# Mutating a minibinder against a Streptomyces DUF4232 domain-containing protein

The surface covered by the binder centres on an exposed β-strand of the target, a DUF4232 domain-containing protein from Streptomyces, and extends over the loops around it. The binder, a 91-residue miniprotein, pairs one of its own strands with this edge and sets helices against the neighbouring surface. All structures and binding effects described here come from computation, and none is an experimental observation.

Target sequence: MKPNRTRAALAALAATGLLASGCAQTAGSRMDGQGQMAANGTDGTPWCATSDLSASLRQLNPAAGNRYTVLVLTNTSGHSCRTQGWPGLQLVDADGRNLHTMVIRDRSRTPKQLTLTPGDSAWSGLHTSQVPGEADPVDGGCRPEPERLEVIPPDSRTRLEVAWVAGEVCNCGRIDAWPLREGWGPRD

Starting binder sequence: MTEEEKLIDEKLKKKIKEFKDKGVEIIIKISPEVLKSISFLDHIYRLFEDNGFDVLAFEIIEPPSEEEKKELEEEEEENEYKIRILIEKKK

Predicted structure:
């Protein structure tokens, strides 16, 4: 659908769930790690909980100024579970402090519902840049290098943790993430 | 800043004083031109930190592709980019 010619006339600040009290009980029904939920499955298979999964992160061959990693979530439980969408991601420094992290949920690929039987994996491709942008220091060096990545599975509120392997994350901690796909991902 | 960016900034500055100690989810509808300015996105992030909040999530949500819309039979109103921000007051 093509927007009309005055598309810049209004920046619609849709502040849904904003309360003076700041209570998030009902305002954030789609909390951390929540992907797009088009429909629940009809076979009674539960959504994967954080405790059903383990995470690993491996780096693919880098390109100049670009880093590509594969986040793999494996069902280490004894039961099947469903997942769909993008993981929540948070970069953390060596002292355990949150670093600026801006996640782009890339929709160039359609999120698909996956059923993971015990031992099955799903993967999300991640892209980061090591080229400083306009908001990064001009003398080299981006934000402090992350030590760890906290991962919140879709439709979950608690975290997994993996060692970060892709170096500095420029552009104020920007990570472009694909939706989860079946399997273990590419091996480059 | 563009006029859209100024409007977003003004509305957030006005609203941020109303947020309390509890977590809040904020959804901002934006044009794709806003995504080209990393410095503006960082400014929004820092606006919350400068006012005493931890940012627990800062996510840019692209609209569904045309192919995805056909598969999901989605309404036309979902053609907008969004920023999703989850905040809570620092302890």
């Amino acid at each position: 659908m093509k927007p009309n010619r005055t598309r810049a006339a209004l920046a619609a600040l849709a502040a849904t769930g904003l309360l003076a009290s700041g209570c998030a009980q009902t305002a954030g029904s789609r909390m951390d790690g929540q992907g797009q939920m088009a429909a629940n499955g009809t076979d009674g298979t539960p959504w994967c909980a954080t405790s059903d999964l383990s995470a690993s992160l491996r780096q693919l061959n880098p390109a100049a100024g670009n880093r590509y990693t594969v986040l793999v979530l494996t069902n280490t439980s004894g039961h099947s579970c469903r997942t769909q969408g993008w993981p929540g991601l948070q970069l953390v420094d060596a002292d355990g402090r949150n670093l600026h992290t801006m996640v782009i949920r890339d929709r160039s690929r359609t999120p698909k519902q996956l059923t993971l039987t015990p031992g099955d994996s799903a993967w999300s491709g991640l892209h980061t840049s090591q080229v400083p942008g306009e908001a990064d220091p001009v003398d080299g060096g981006c934000r402090p290098e992350p030590e760890r990545l906290e991962v919140i599975p879709p439709d979950s509120r608690t975290r997994l943790e993996v060692a970060w392997v892709a170096g500095e994350v420029c552009n104020c901690g920007r990570i472009d993430a694909w939706p989860l796909r079946e399997g273990w991902g590419p091996r480059d | 800043m563009t006029e859209e960016e100024k409007l977003i900034d003004e509305k957030l500055k006005k609203k941020i004083k109303e947020f309390k100690d509890k977590g809040v989810e904020i959804i901002i509808k934006i044009s794709p031109e806003v995504l080209k300015s990393i410095s503006f996105l960082d400014h929004i992030y820092r606006l919350f930190e400068d006012n005493g909040f931890d940012v627990l999530a800062f996510e840019i949500i692209e609209p569904p592709s045309e192919e995805e819309k056909k598969e999901l039979e989605e309404e036309e109103e979902e053609n907008e980019y969004k920023i999703r921000i989850l905040i809570e007051k620092k302890k």

In the starting model, binder residues Phe58 and Ile60 form backbone hydrogen bonds with the target strand at Val103 and Arg105. The binder's third helix lies over the target's His100, Met102 and Cys172, while the loop after its second strand passes the target's Asp106 and Arg107. Each round mutates the best design so far, called the incumbent, and is judged against it. All mutations are in the binder.

## Round 1: K11M, P32E, E62D and P64E

The complex with the K11M, P32E, E62D and P64E variant is predicted to bind far less tightly than the incumbent. Originally, binder Lys11 contacts the target's Ala11 and Leu13, Glu62 hydrogen-bonds to target Arg107, Pro64 grazes that arginine, and Pro32 has no steady partner. The variant yields no reliable pose. Extra acidity near the target's Asp106 may contribute, but no single mutation can be blamed, and all are discarded.

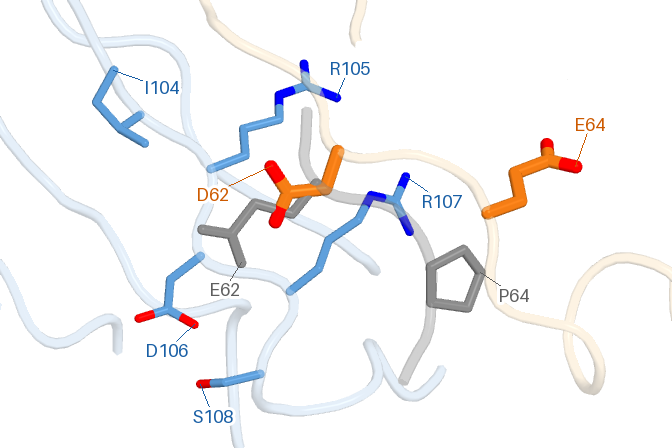
E62D and P64E beside target residues Ile104 to Ser108, with old side chains in gray, new ones in orange and the target's residues in blue. In every panel, a dashed line is a polar contact in that particular model; some don't hold up in repeat predictions, and the text doesn't count them.

## Round 2: V55I

In mutant V55I, predicted binding is essentially preserved. Valine only brushes the target's Gln90, and the longer isoleucine adds an equally light touch on Asn98. As the pose shifts, binder Gly23 gains a backbone hydrogen bond to target Arg157, while binder Arg46 and Glu49 lose contact with target His100. These changes may offset one another, and the incumbent stays.

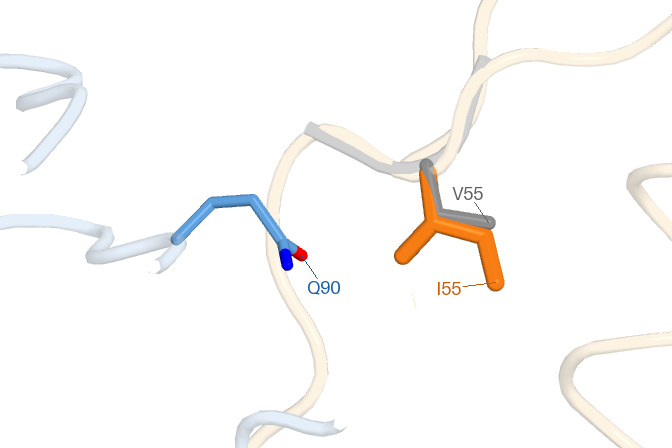
V55I near target Gln90, with the old binder superimposed on the new pose.

## Round 3: P64L and S65T

Carrying P64L and S65T, the binder is expected to attach less firmly. Both original residues sit in a loop and lightly touch the target's Arg107, with Ser65 also reaching Thr110. Losing proline could loosen the loop, but the variant has no dependable pose from which to read a cause. Neither mutation is kept.

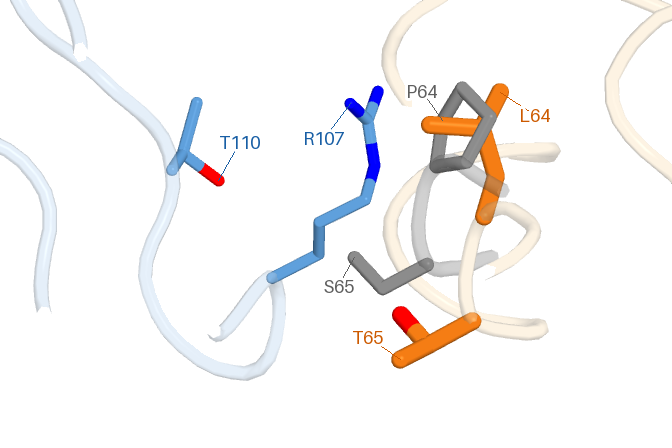
P64L and S65T beside target Arg107 and Thr110.

## Round 4: E62S

Against the target, E62S makes for a better binder in the prediction. Glutamate hydrogen-bonds to the target's Arg107 but also holds a negative charge close to its Asp106. Serine gives up those bonds and simply packs against Arg107, and in the shifted pose binder Glu67 hydrogen-bonds to target Thr110. Relief of the repulsion plausibly outweighs the lost bonds. This variant becomes the incumbent.

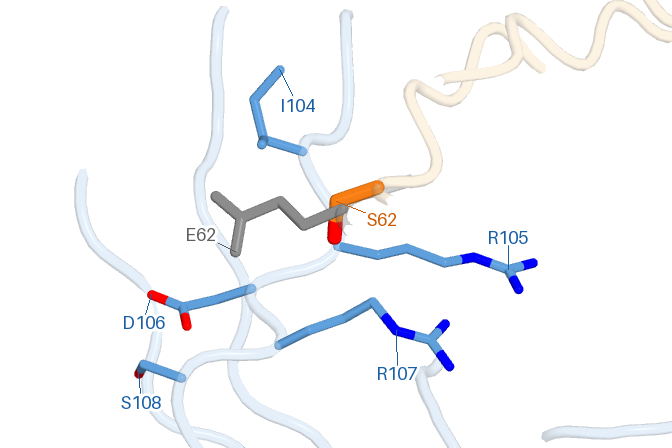
E62S beside target residues Ile104 to Ser108, including Asp106 and Arg107.

## Round 5: S62P and S65T

Introduced into the incumbent, S62P and S65T produce a gain in computed binding. Pro62 packs against the target's Arg105 as well as Arg107, and Thr65 rests on Arg107 where serine only grazed it. The pose adjusts: binder Tyr45 trades its hydrogen bond with the backbone of target Thr101 for one with Gln90, and the Glu67 bond disappears.

The long hydrocarbon stems of arginines suit small nonpolar groups, and proline may also stiffen the loop. The credit cannot be divided, and both mutations are carried forward.

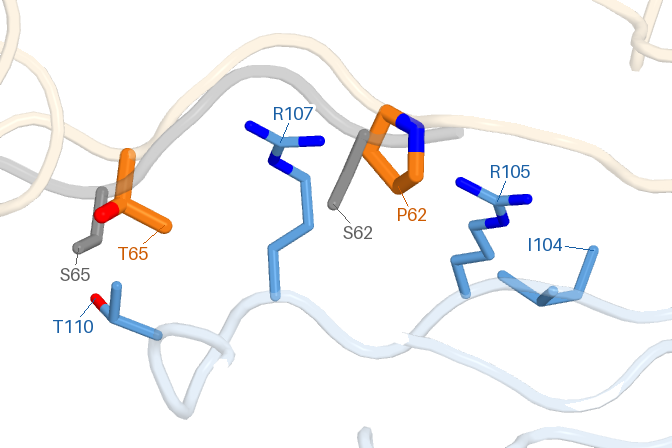
S62P and S65T against target Ile104, Arg105, Arg107 and Thr110.

## Round 6: P62D

With P62D, the modelled complex seems far more loosely bound. The proline that packed on the target's Arg105 and Arg107 is gone, and no credible pose remains. Aspartate restores a negative charge near target Asp106, on a side chain with less freedom than glutamate to turn away. That reading agrees with rounds 1 and 4, though it remains an inference. Pro62 is retained.

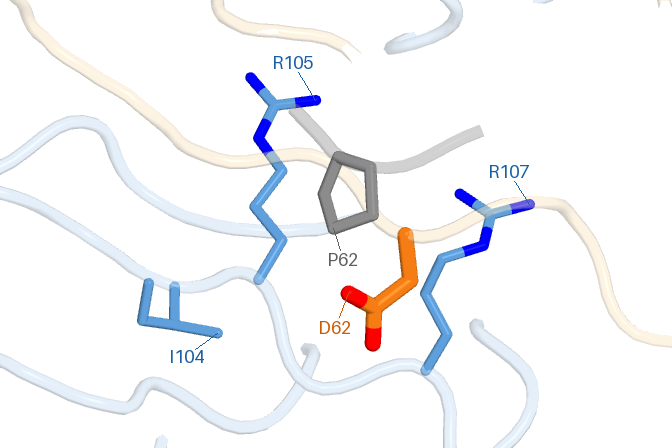
P62D beside target Ile104, Arg105 and Arg107.

## Round 7: V55N

The complex with the V55N variant is predicted to be much weaker than that of the incumbent. Valine lightly touches the target's Gln90 and Asn98, and asparagine just as lightly touches Asn98 and Arg159, so the contacts do not explain the loss. Since isoleucine is tolerated here, the binder's second strand may need a hydrophobic, β-branched residue to hold its shape. Val55 stays.

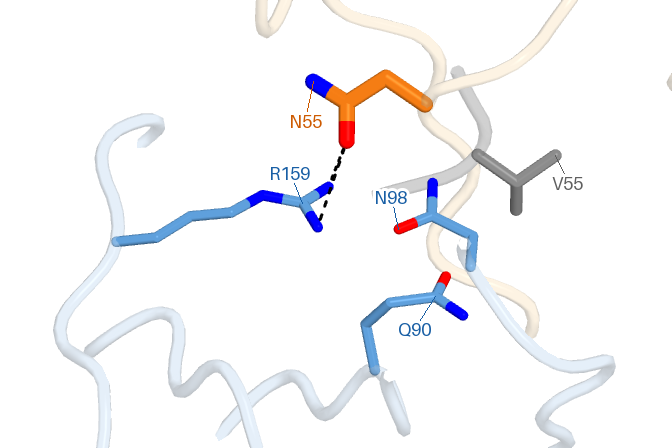
V55N near target Gln90, Asn98 and Arg159.

## Round 8: E68T

Mutant E68T leaves computed binding about where it was. Glu68, in the binder's fourth helix, packs on the target's Arg107 and forms a salt bridge with it. Threonine instead hydrogen-bonds to the target backbone at Arg107 and Ser108, while binder Ile61, Pro62 and Pro64 gain contacts with Arg107. These apparently compensate for the salt bridge, but the mutation is not adopted.

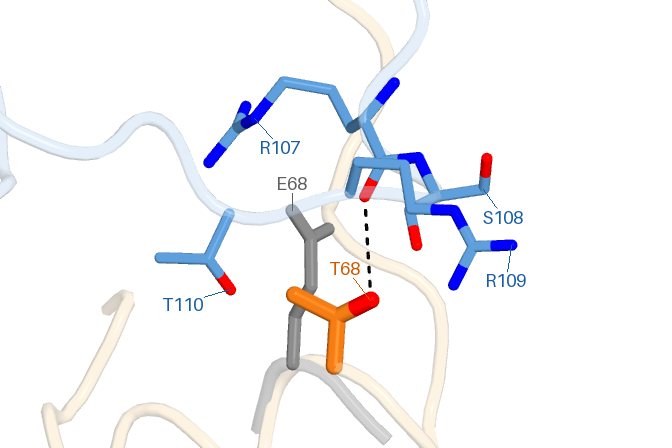
E68T beside target Arg107, Ser108, Arg109 and Thr110, with the old binder superimposed on the new pose.

## Round 9: D54A

Carrying D54A, the binder is expected to attach with much the same firmness. Asp54, on the second strand, only skims the target's Asn98 and Arg159, and alanine has no steady contact. An acid near an arginine seems to add little without a settled salt bridge. The incumbent is unchanged.

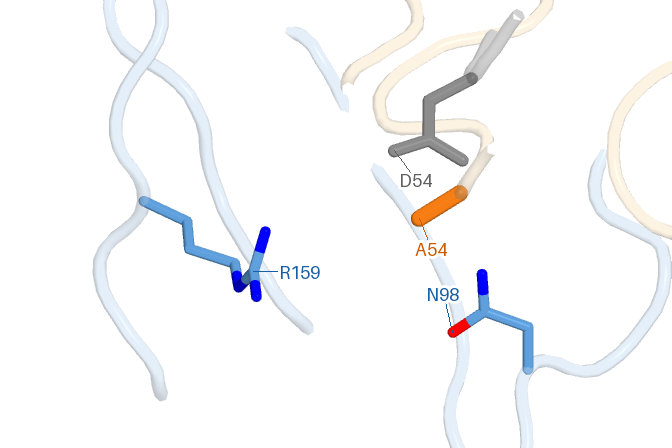
D54A near target Asn98 and Arg159.

## Round 10: K82L

Against the target, K82L makes for an essentially unchanged binder in the model. Neither lysine nor leucine at this third-strand position touches the target consistently, so the new hydrophobic side chain appears to have nothing to cover. Lys82 remains.

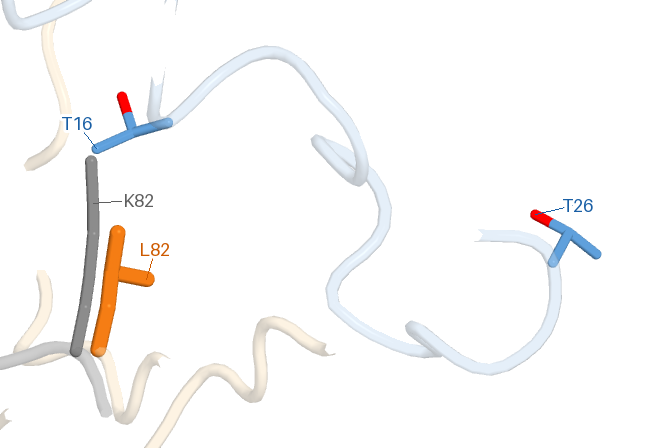
K82L with target Thr16 and Thr26.

## Round 11: D42M

Introduced into the incumbent, D42M brings a predicted gain in binding. Asp42, in the third helix, packs on the target's His100 and forms a salt bridge with its Arg143. Methionine forfeits the bridge but spans both His100 and Cys172, and binder Pro62 and Pro64 gain contacts with target Arg107 as the pose moves.

A flexible, nonpolar side chain probably suits the histidine ring and cysteine sulfur better than a carboxylate, which is costly to strip of water. The variant becomes the incumbent.

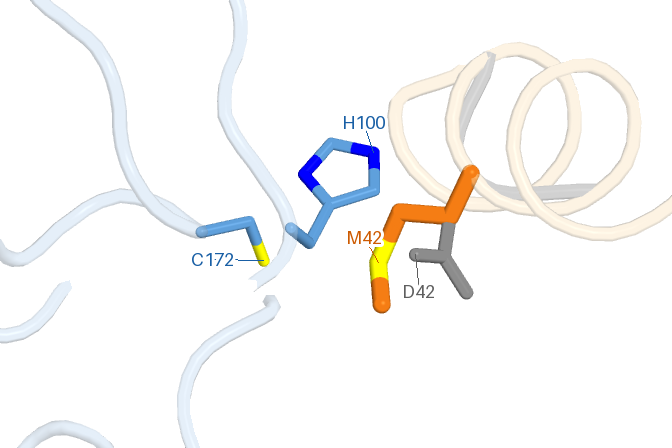
D42M against target His100 and Cys172, with the old binder superimposed on the new pose.

## Round 12: L7E

With L7E, the modelled complex seems about as tightly bound. Position 7 lies in the binder's first helix and has no steady target contact as either leucine or glutamate, which probably explains why the new charge matters so little. The mutation is set aside.

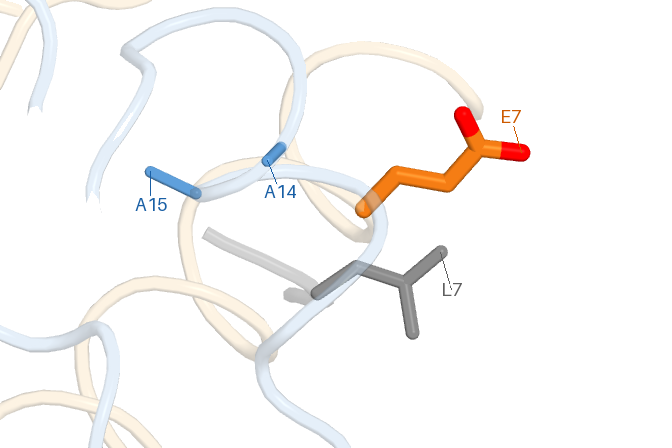
L7E with target Ala14 and Ala15.

## Round 13: G23I

The complex with the G23I variant is predicted to bind about as tightly as the incumbent. On the binder's first strand, isoleucine keeps glycine's backbone hydrogen bond to the target's Arg157 and adds packing against it. Binder Leu86, however, loses its own packing on that arginine, so one contact may merely replace another. The mutation is not kept in this round.

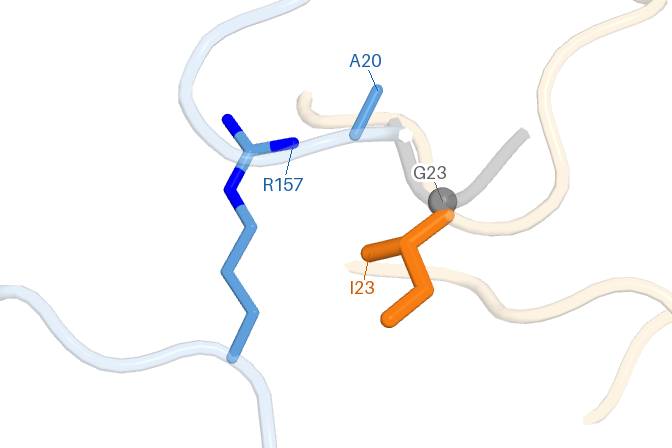
G23I with target Ala20 and Arg157, with the old binder superimposed on the new pose.

## Round 14: L7A

In mutant L7A, predicted binding is largely preserved. Alanine, like leucine, makes no lasting contact with the target. Together with round 12, this suggests that neither size nor charge matters much here, and Leu7 stays.

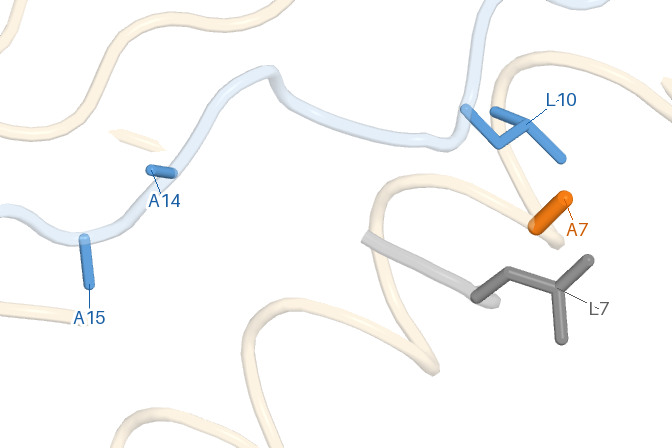
L7A with target Leu10, Ala14 and Ala15.

## Round 15: D21E, G23I, V24A and P64L

Carrying D21E, G23I, V24A and P64L, the binder is expected to attach more firmly. Position 21 has no steady target contact before or after, and position 24 still only grazes the target's Arg157. Ile23 packs on Arg157 in place of glycine's backbone hydrogen bond. Leu64 touches target Arg107 more lightly than proline did, and binder Pro62 loses its backbone bond to that residue.

These contacts offer no clear reason for the gain. G23I alone was neutral and P64L belonged to an unfavourable pair in round 3, so the effect may depend on context. The whole set enters the incumbent.

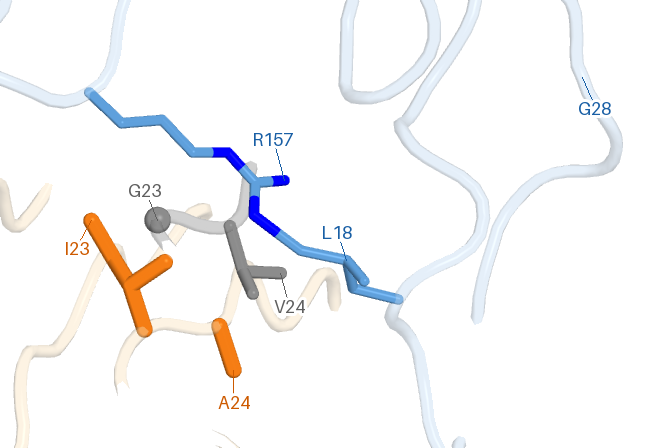
G23I and V24A with target Leu18, Gly28 and Arg157.

## Round 16: E25D, I26L, I28V and V55I

Against the target, E25D, I26L, I28V and V55I make for a binder of similar predicted strength. Shortening Glu25 removes faint contacts with the target's Thr16, Leu18 and Leu19, leaving only a light one with Arg157. Binder positions 26 and 28 have no steady target contact in either form, and position 55 keeps its backbone hydrogen bond to target Asn98. These conservative changes are not adopted.

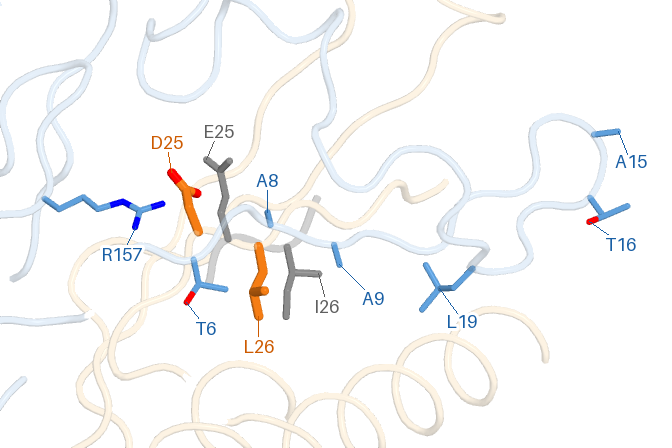
E25D and I26L with target residues including Thr16, Leu19 and Arg157.

## The resulting design

The best design overall comes from round 15 and differs from the start by D21E, G23I, V24A, D42M, E62P, P64L and S65T. Its predicted binding is far better, and its interface is modelled with confidence.

Final binder sequence: MTEEEKLIDEKLKKKIKEFKEKIAEIIIKISPEVLKSISFLMHIYRLFEDNGFDVLAFEIIPPLTEEEKKELEEEEEENEYKIRILIEKKK

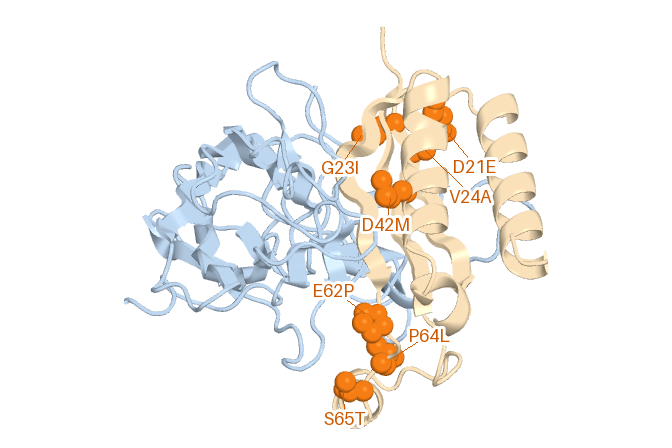
The whole final complex, with the target in pale blue, the binder in pale orange and the side chains that differ from the start as orange spheres.

## What the target wants from a binder

The predictions favour a binder that pairs its backbone with the target strand at Val103 and Arg105. Binder Phe58 and Ile60 provide this pairing and, with Leu41, cover the target's Met102. Binder Glu59 adds a salt bridge to target Arg105, and Leu56 packs on target Ile152. These positions are never mutated, so their importance is inferred from the models.

The target patch around His100 and Cys172 appears to prefer nonpolar cover, with methionine at binder position 42 outperforming aspartate and Ile38 and Tyr45 packing alongside. Around the target's Arg105 and Arg107, the predictions favour compact, uncharged residues, best represented by Pro62 together with Thr65. Binder position 68 accepts either glutamate or threonine, and position 55 either valine or isoleucine.

The main things to avoid are an acid at binder position 62, close to the target's Asp106, and asparagine at position 55. The substitutions tried at binder positions 7, 54 and 82, which have little or no target contact, bring no predicted benefit.